# Mutating a minibinder against a 4Fe-4S ferredoxin-type domain-containing protein

Target, a bacterial 4Fe-4S ferredoxin-type domain-containing protein: MKTVDRREFIKLAAGVGIGSLTPQPLKVLGSAVEQLIGVGERSKKVEYVPKPVTGARFGMVIDLGKCIGCRRCAYACKRENNVPDTISPPYIMVFETESATGGGGHFPSPEMPGKGTTMFYTKLRKDRWYMPVQCNHCDNAPCVQVCPTGASYKDPDGLVLIDYNKCIGCRYCMTACPYNARRFNWWEPHIPSDRINPLVPIRKHGVVEKCTFCVHRTRRGKFTRCVEACPNKARTFGNLNDPNSEVSKLIESERNFRLKVELNTGPRIWYLTRPKEKRMRWYRPLPPFENLRGIRL

Starting binder: MLYDNLTKEEYIELLEELEEIYEDTEYFEMMFGFEGKTIEEYVDKLFEKKDIDDLFFIEEVAKDYKLIKKKQ

In silico complex, binder last:
């Protein structure tokens, strides 16, 4: 019993406790849920947002040559971060396009879809590009700059986060983000009790939420769930201040680029074009190593 | 299954329907990580390992294609 995986315990408890135990069904289910959600009380003792990692500068690389468009990253993120079904689109949007270049030199967005670009595809196709888009945890984050209360902030290890106690729900950060990476809780979030991840607090009605680079994991030396979920290992996460890290080696690739760099947001997600593909027309490759590392203090 | 209380047989049926929808067997197998297993062998592995994350993934994809109803 004590050796059972927490996820498996939640599954077993929900399957056993519902509808069959009356003098105890709610208390037994409530007790099992409270042990797993009472990990939520223990989570109050375990910091959801650990202290920034000294000397770290977190970033991610997404290899478009390996991305097949399956959306596993989006669903894993949804489950890990207790994202309610009322939030649409998810934190990670995956776009299908007919051309590696997107037909113009600028990456299409949901608000300005490019020629043959959609996030509503239903089949996976070998003759298409797939590009996941999410919060870039920008160095010059416009969402932080516009936040009237300081609820949106950037930490020394590069994470862009939200203090939900300071968020007034004005949504200006959603308008300011060029990656459409922020979501708003129009309704009280509901996560079925058998699906709750006790390590992540459920946000409330009236606040903005976003990708945290899985702060509750990555500040404890674990990868983001979107990295772990990728079936073709398209995603690499790590410390950009460590030149020996895999993420640092990958951004030196001539195939690298970042989204919307002309806006000077300083995005911290790099993409790799497909091998043997022409360079994407609407994004320049990152400059040689010196320019990328010119975000030095 | 905790989410919808689905049985092994129901997961197998969902994956069989999804395979038909996706048409490309190589991408379908890569997407779920079959590693050369049949659908039945894959579901048996998920149940043996109690892999709730991959079972959740099957359910969410199936709901997006309206193969099972989303709960409110």
């Amino acid at each position: 019993m004590k050796t059972v995986d927490r996820r498996e315990f939640i599954k077993l408890a929900a399957g056993v406790g519902i509808g069959s135990l009356t003098p105890q069904p709610l208390k037994v289910l409530g007790s099992a849920v409270e042990q797993l959600i009472g990990v939520g009380e223990r989570s109050k003792k375990v910091e959801y947002v650990p202290k920034p990692v000294t000397g770290a500068r977190f970033g991610m690389v997404i290899d478009l040559g390996k991305c097949i468009g399956c959306r596993r990253c989006a669903y894993a993120c949804k489950r890990e971060n207790n994202v309610p079904d009322t939030i649409s689109p998810p934190y990670i949007m995956v776009f299908e396009t007919e051309s590696a270049t997107g037909g113009g030199g600028h990456f299409p967005s949901p608000e300005m879809p490019g020629k043959g670009t959609t996030m509503f595809y239903t089949k996976l196709r070998k003759d298409r590009w797939y590009m996941p888009v999410q919060c870039n945890h920008c160095d010059n984050a416009p969402c932080v700059q516009v936040c009237p209360t300081g609820a949106s902030y950037k930490d020394p290890d590069g994470l862009v986060l939200i203090d939900y106690n300071k968020c007034i729900g004005c949504r200006y950060c959603m308008t300011a983000c060029p990656y459409n990476a922020r979501r708003f809780n129009w309704w009280e979030p509901h996560i079925p009790s058998d699906r709750i991840n006790p390590l992540v607090p459920i946000r409330k009605h009236g606040v903005v939420e976003k990708c945290t680079f899985c702060v509750h994991r990555t500040r404890r030396g674990k990868f983001t769930r979107c990295v772990e979920a990728c079936p073709n290992k398209a995603r690499t996460f790590g410390n950009l201040n460590d030149p020996n890290s895999e993420v640092s080696k990958l951004i030196e690739s001539e195939r690298n680029f970042r989204l919307k760099v002309e806006l000077n947001t300083g995005p911290r997600i790099w993409y790799l074009t497909r091998p043997k593909e022409k360079r994407m027309r609407w994004y320049r490759p990152l400059p040689p190593f010196e320019n990328l590392r010119g975000i030095r203090l | 299954m905790l989410y919808d209380n689905l049985t092994k047989e129901e997961y197998i049926e969902l994956l069989e329907e999804l395979e038909e929808i996706y048409e490309d067997t190589e991408y379908f197998e890569m997407m779920f990580g079959f590693e050369g297993k049949t659908i039945e062998e894959y579901v048996d592995k998920l149940f043996e390992k109690k892999d709730i994350d991959d079972l959740f993934f099957i359910e969410e994809v199936a709901k997006d294609y309206k193969l099972i109803k989303k709960k409110q």

All structures and binding outcomes here were computed, and none was measured experimentally.

## Step 1: Glu23Trp and Glu60Arg

Binder Glu23, in a loop, formed a salt bridge with target Lys123. Glu60, in helix 4, touched target Tyr75 and paired with Lys78, close to the like-charged Asp85. Once Glu23Trp and Glu60Arg were in the sequence, predicted affinity was far lower, and both were dropped.

The variant could not be placed reliably. Removing two salt bridges and putting a positive charge beside target Lys78 were plausible causes.

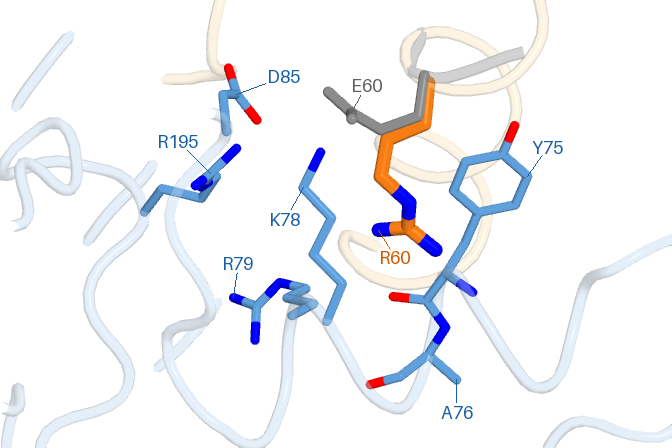
Glu60Arg overlaid on the earlier pose near target Tyr75, Lys78 and Asp85, with the old side chain gray, the new one orange and target residues blue. In every panel, a dashed line is a polar contact in that particular model; only those that persist from model to model count as bonds in the text.

## Step 2: Leu2Met and Lys50Tyr

Both positions lay in binder loops: Leu2 rested against target Asp194, while Lys50 had no lasting partner. In the presence of Leu2Met and Lys50Tyr, modelled binding appeared greatly diminished, and neither was kept.

No dependable pose emerged, and the earlier contacts did not explain so large a loss.

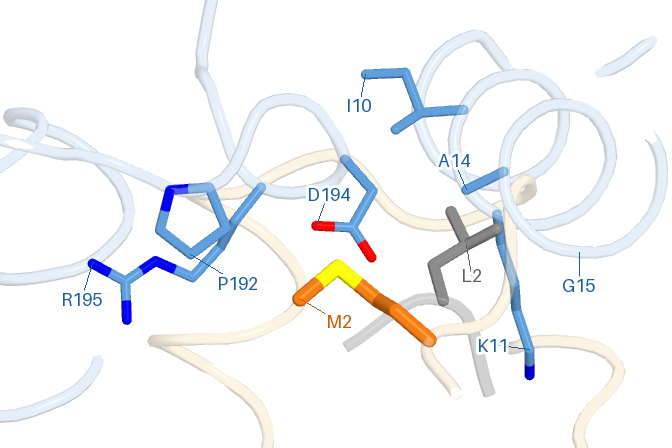
Leu2Met overlaid on the earlier pose near target Pro192, Asp194 and Arg195.

## Step 3: Met1Tyr and Lys49His

Neither the binder's terminal Met1 nor Lys49, in helix 3, held a steady target contact. Evaluated with Met1Tyr and Lys49His, this binder was predicted to bind about as strongly as the running best, which stayed in place.

Tyr1 lay against target Pro192, and His49 remained free. A contact from a probably mobile chain end seemed to add little.

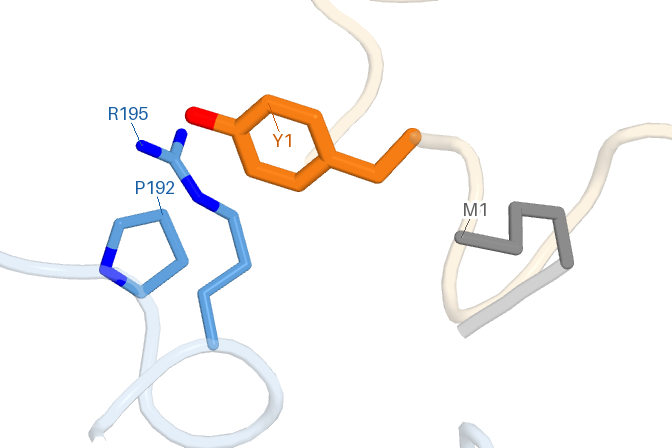
Met1Tyr near target Pro192 and Arg195, with the old binder overlaid on the new pose.

## Step 4: Leu55Gln and Phe57Trp

In binder helix 4, Leu55 had no regular target partner, whereas Phe57 sat against the target's helical Arg72 and Tyr75. Introduced into this binder, Leu55Gln and Phe57Trp were a setback for predicted binding and were discarded.

The pose became uncertain. Tryptophan may have been too bulky for the site, or polar glutamine may have loosened the binder's own fold.

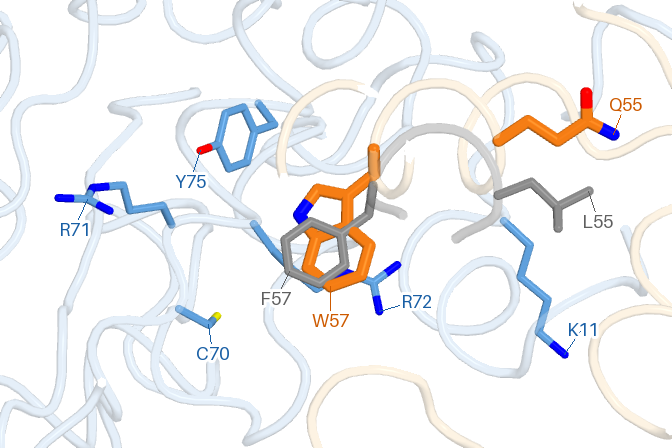
Phe57Trp and Leu55Gln, shown with target Cys70, Arg72 and Tyr75.

## Step 5: Met1Asp and Asp51Tyr

Binder loop residues Met1 and Asp51 made no consistent target contact. Predicted binding after Met1Asp and Asp51Tyr: about unchanged, so the starting design remained the running best.

The pose shifted. Asp1 grazed target His190 and Pro192, Tyr51 met target Pro288 and hydrogen-bonded to Glu290, and binder Asp53 reached target Phe289. These extra contacts apparently brought no net benefit.

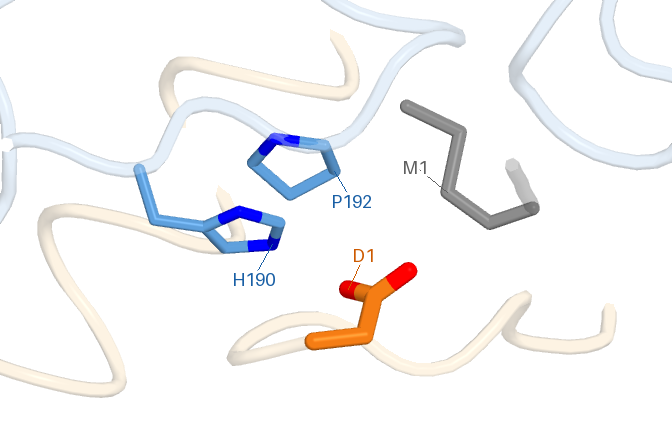
Met1Asp near target His190 and Pro192, with the old binder overlaid on the new pose.

## Step 6: Tyr27Trp and Met31Tyr

In binder helix 2, Tyr27 nestled among target loop residues Ile68, Leu124, Arg125 and Lys126. Met31 touched target Cys70 and Leu124, and its backbone hydrogen-bonded to Arg72. Once Tyr27Trp and Met31Tyr were in place, expected affinity was lower, and the pair was dropped.

Trp27 touched only target Leu124 and Trp282, while Tyr31 kept the old contacts and added a hydrogen bond to the target's Cys70 backbone. The binder shifted, gaining contacts near target Lys78 and Asp85 but losing packing at its own Tyr22 and Met30. The larger rings probably pushed helix 2 out of its fit.

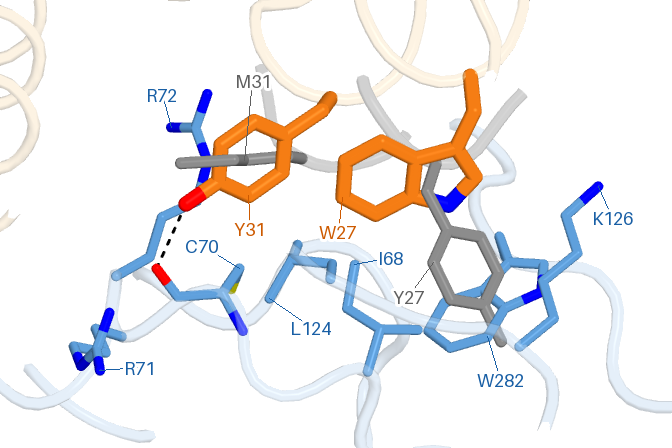
Tyr27Trp and Met31Tyr, shown with target Ile68, Cys70, Leu124 and Trp282.

## Step 7: Met30Ile and Met31Glu

Binder Met30, in helix 2, lay against target Ile68 and Asn232, and Met31 against target Cys70 and Leu124. With Met30Ile and Met31Glu present, computed binding appeared diminished, and neither was retained.

No reliable placement was found. Burying a carboxylate against nonpolar side chains is costly, so Glu31 was a plausible cause, though it was not tested alone.

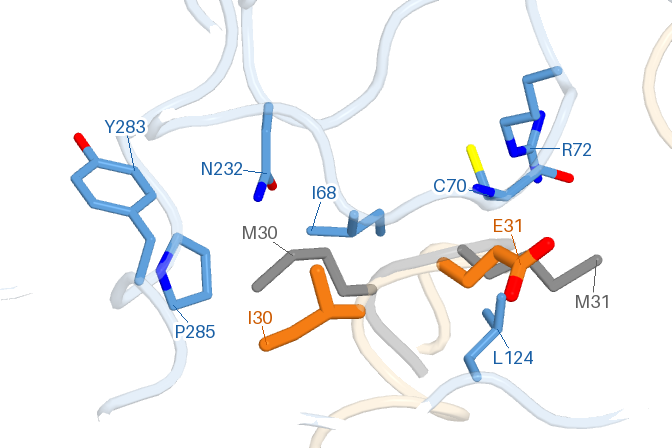
Met31Glu and Met30Ile, shown with target Ile68, Cys70, Leu124 and Asn232.

## Step 8: Tyr27Glu and Met31Gly

Binder Tyr27 and Met31 together covered the target loops around Ile68, Cys70 and Leu124. Evaluated with Tyr27Glu and Met31Gly, this binder was predicted to bind more weakly than the running best and was set aside.

In a shifted pose, Glu27 kept only target Leu124, Gly31 scarcely reached its former partners, and binder Met30 lost target Asn232. The loss of hydrophobic surface, and glycine's poor fit to helices, likely contributed.

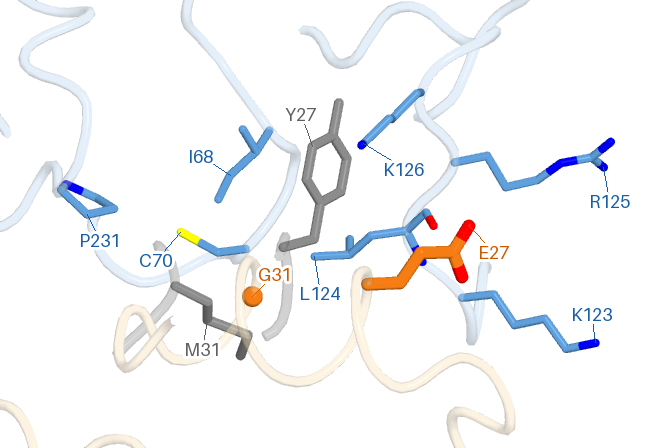
Tyr27Glu and Met31Gly, shown with target Ile68, Cys70, Leu124 and Lys126.

## Step 9: Met30Leu and Glu60Gln

Binder Met30 contacted target Ile68 and Asn232, while Glu60 touched target Tyr75 and bridged to Lys78 near Asp85. Introduced together, Met30Leu and Glu60Gln were an improvement for predicted binding, and both entered the running best.

Leu30 kept both partners and added target Pro231. Gln60 stayed against target Tyr75 and hydrogen-bonded to Lys78. Fuller nonpolar packing, relief of repulsion from target Asp85, or both could have produced the gain.

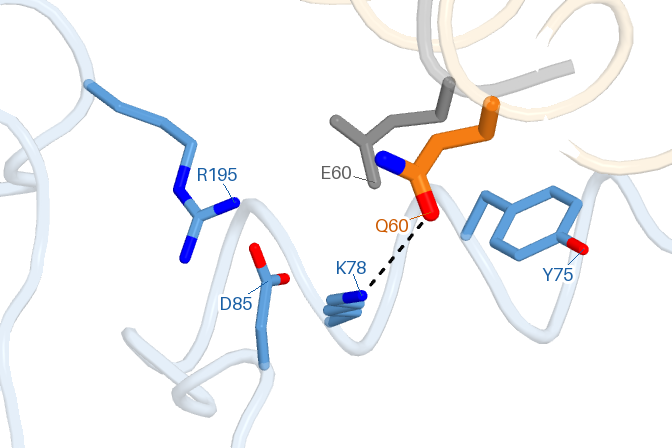
Glu60Gln, shown with target Tyr75, Lys78, Asp85 and Arg195.

## Step 10: Glu26Asp and Leu30Ile

In binder helix 2, Glu26 formed a salt bridge with target Lys126, and Leu30 touched target Ile68, Pro231 and Asn232. Modelled binding after Glu26Asp and Leu30Ile: essentially unchanged, and the running best stood.

The shorter Asp26 lost the bridge, and Ile30 held target Ile68 and Pro231 only. This suggested that the bridge was dispensable and that either branched hydrophobic residue suited position 30.

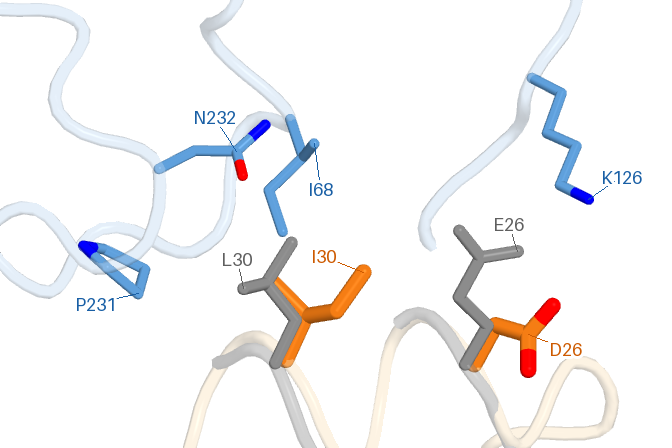
Leu30Ile and Glu26Asp, shown with target Ile68, Lys126, Pro231 and Asn232.

## Step 11: Glu35Asp and Asp54Leu

Binder Glu35, in a loop, had no stable target contact, while Asp54, in helix 4, formed a salt bridge with target Arg72. Once Glu35Asp and Asp54Leu were in the sequence, predicted affinity was higher, and both were carried forward.

Asp35 remained free, Leu54 leaned on target Arg72, and binder Asp53 gained packing against target Arg79. Arginine has a nonpolar stem, and covering it may have been worth more than the ion pair, although neither mutation was isolated.

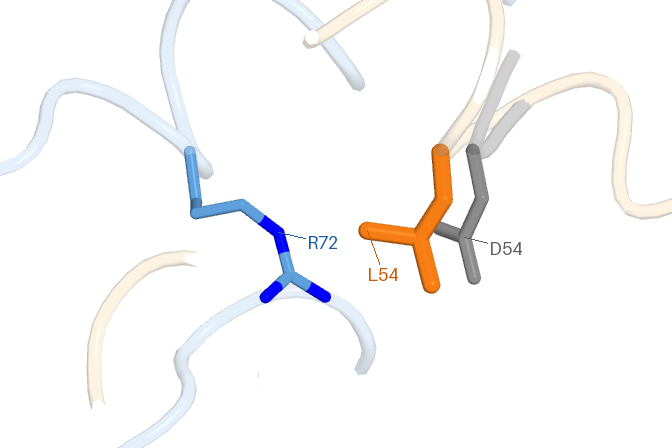
Asp54Leu beside target Arg72.

## Step 12: Asp24Ala and Leu30Glu

In the running best, loop residue Asp24 paired with target Lys126, and Leu30 covered target Ile68, Pro231 and Asn232. In the presence of Asp24Ala and Leu30Glu, predicted binding appeared diminished, and both were dropped.

Ala24 had no steady partner. Glu30 kept target Ile68 and hydrogen-bonded to Asn232 but lost Pro231. The new bond probably did not repay the cost of placing charge on a largely nonpolar patch, and the lost salt bridge may also have mattered.

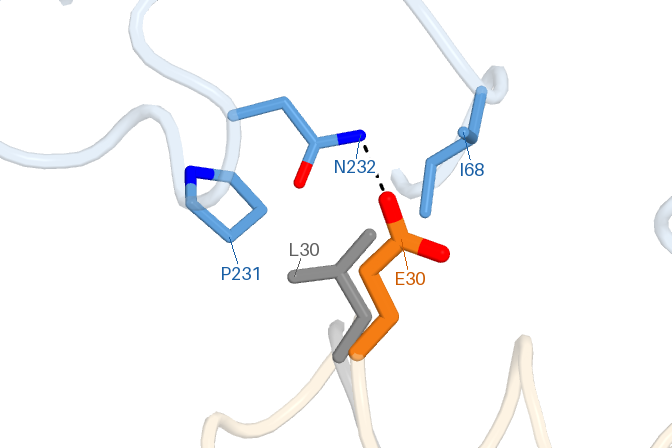
Leu30Glu, shown with target Ile68, Pro231 and Asn232.

## Step 13: Asp24Lys and Ile52Glu

Binder Asp24 bridged to target Lys126, and Ile52, in helix 4, rested against target Arg79. Evaluated with Asp24Lys and Ile52Glu, this binder was predicted to bind more strongly than the running best and replaced it.

Lys24 made no lasting contact, but Glu52 formed a salt bridge with target Arg79. Binder Tyr27 gained packing against target Arg125, while Asp53 lost its packing against target Arg79. A second acid beside that arginine plausibly outweighed the bridge given up at position 24.

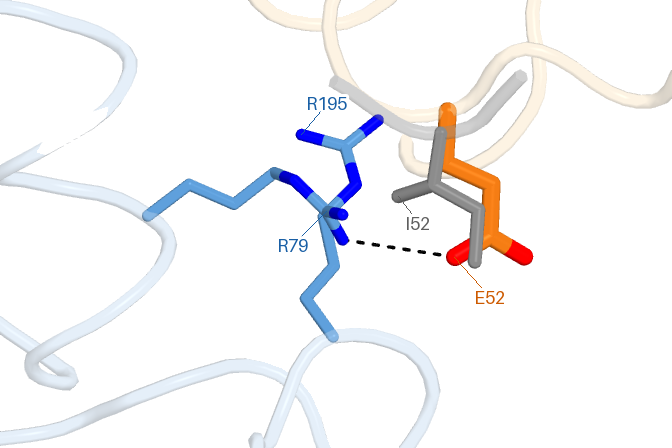
Ile52Glu, shown with target Arg79 and Arg195.

## Step 14: Leu30Asp and Glu59Leu

Binder Leu30 sat against target Ile68, Pro231 and Asn232, while Glu59, in helix 4, only brushed target Arg195. Introduced into this binder, Leu30Asp and Glu59Leu were a large setback for predicted binding and were discarded.

Asp30 hardly reached those three partners, and Leu59 had none. As in step 12, an acid seemed ill suited to position 30, and this shorter one also gave up packing. Leu59 may have shared in the loss.

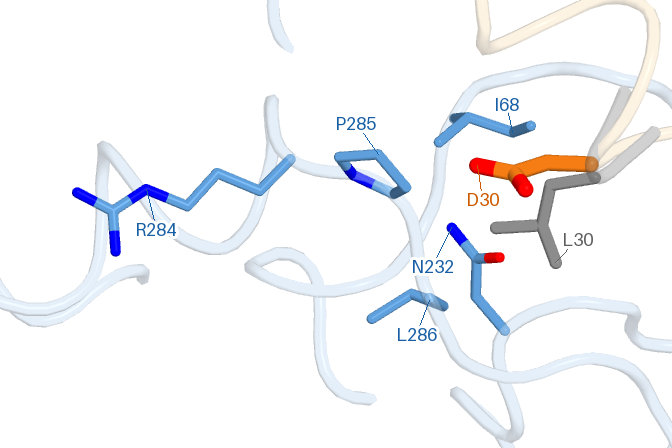
Leu30Asp near target Ile68 and Asn232, with the old binder overlaid on the new pose.

## Step 15: Tyr27Ile and Met31His

Binder Tyr27 spanned target Ile68, Leu124, Arg125 and Lys126, and Met31 touched target Cys70 and Leu124. Computed binding after Tyr27Ile and Met31His: greatly reduced, so neither was kept.

Ile27 retained only target Leu124. His31 hydrogen-bonded to the target's Cys70 backbone and kept the backbone bond to Arg72, but lost Leu124. Binder Leu30 and Leu54 also lost contacts, suggesting that the original pair helped seat both helices.

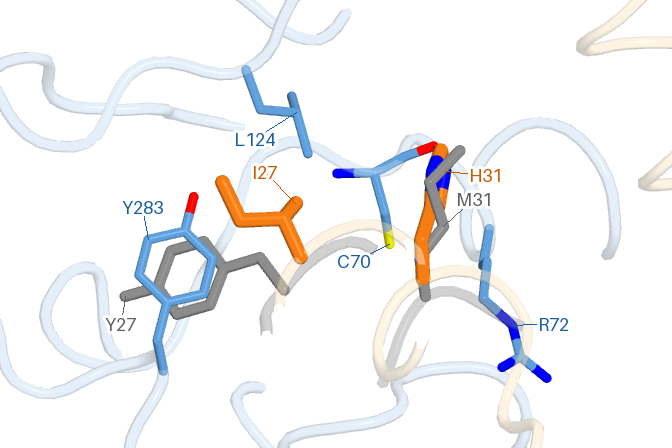
Met31His and Tyr27Ile near target Cys70, Arg72 and Leu124, with the old binder overlaid on the new pose.

## The final design

The best design came from step 13: MLYDNLTKEEYIELLEELEEIYEKTEYFELMFGFDGKTIEEYVDKLFEKKDEDLLFFIEQVAKDYKLIKKKQ

It carried Asp24Lys, Met30Leu, Glu35Asp, Ile52Glu, Asp54Leu and Glu60Gln. Its interface was modelled with confidence, and its predicted binding was far better than the starting binder's.

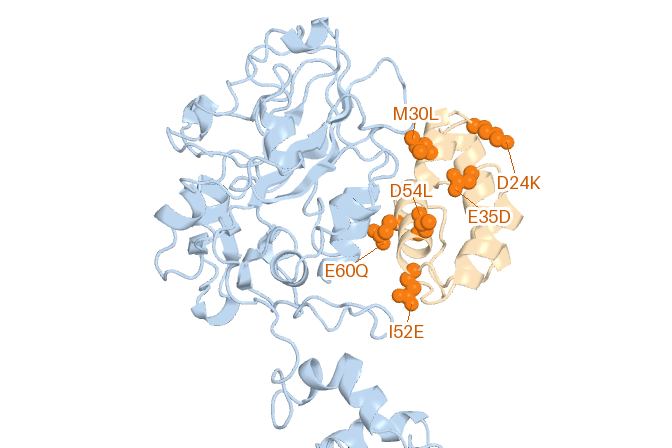
The final complex, with the target pale blue, the binder pale orange and side chains that differ from the start as orange spheres.

## What this target wants from a binder

Mutations came in pairs, so preferences at single positions were inferred. In binder helix 2, the predictions favored Tyr27 and Met31 against the target loops bearing Ile68, Cys70 and Leu124, with leucine or isoleucine at position 30 reaching target Pro231.

In binder helix 4, they favored an acid at 52 for target Arg79, leucine at 54 for target Arg72, and a neutral amide at 60 near target Lys78 and Asp85. Binder Phe56, Phe57, Val61 and Asp64 surrounded target Tyr75, and binder Asp53 paired with target Arg79 and Arg225, though of these only Phe57 was varied.

The predictions disfavored acids at binder position 30 and every joint replacement of Tyr27 and Met31, whether larger or smaller. Variants carrying Glu31, Trp57, Trp23 with Arg60, or Met2 with Tyr50 also fared poorly, and extra contacts from positions 1 and 51 brought no predicted gain.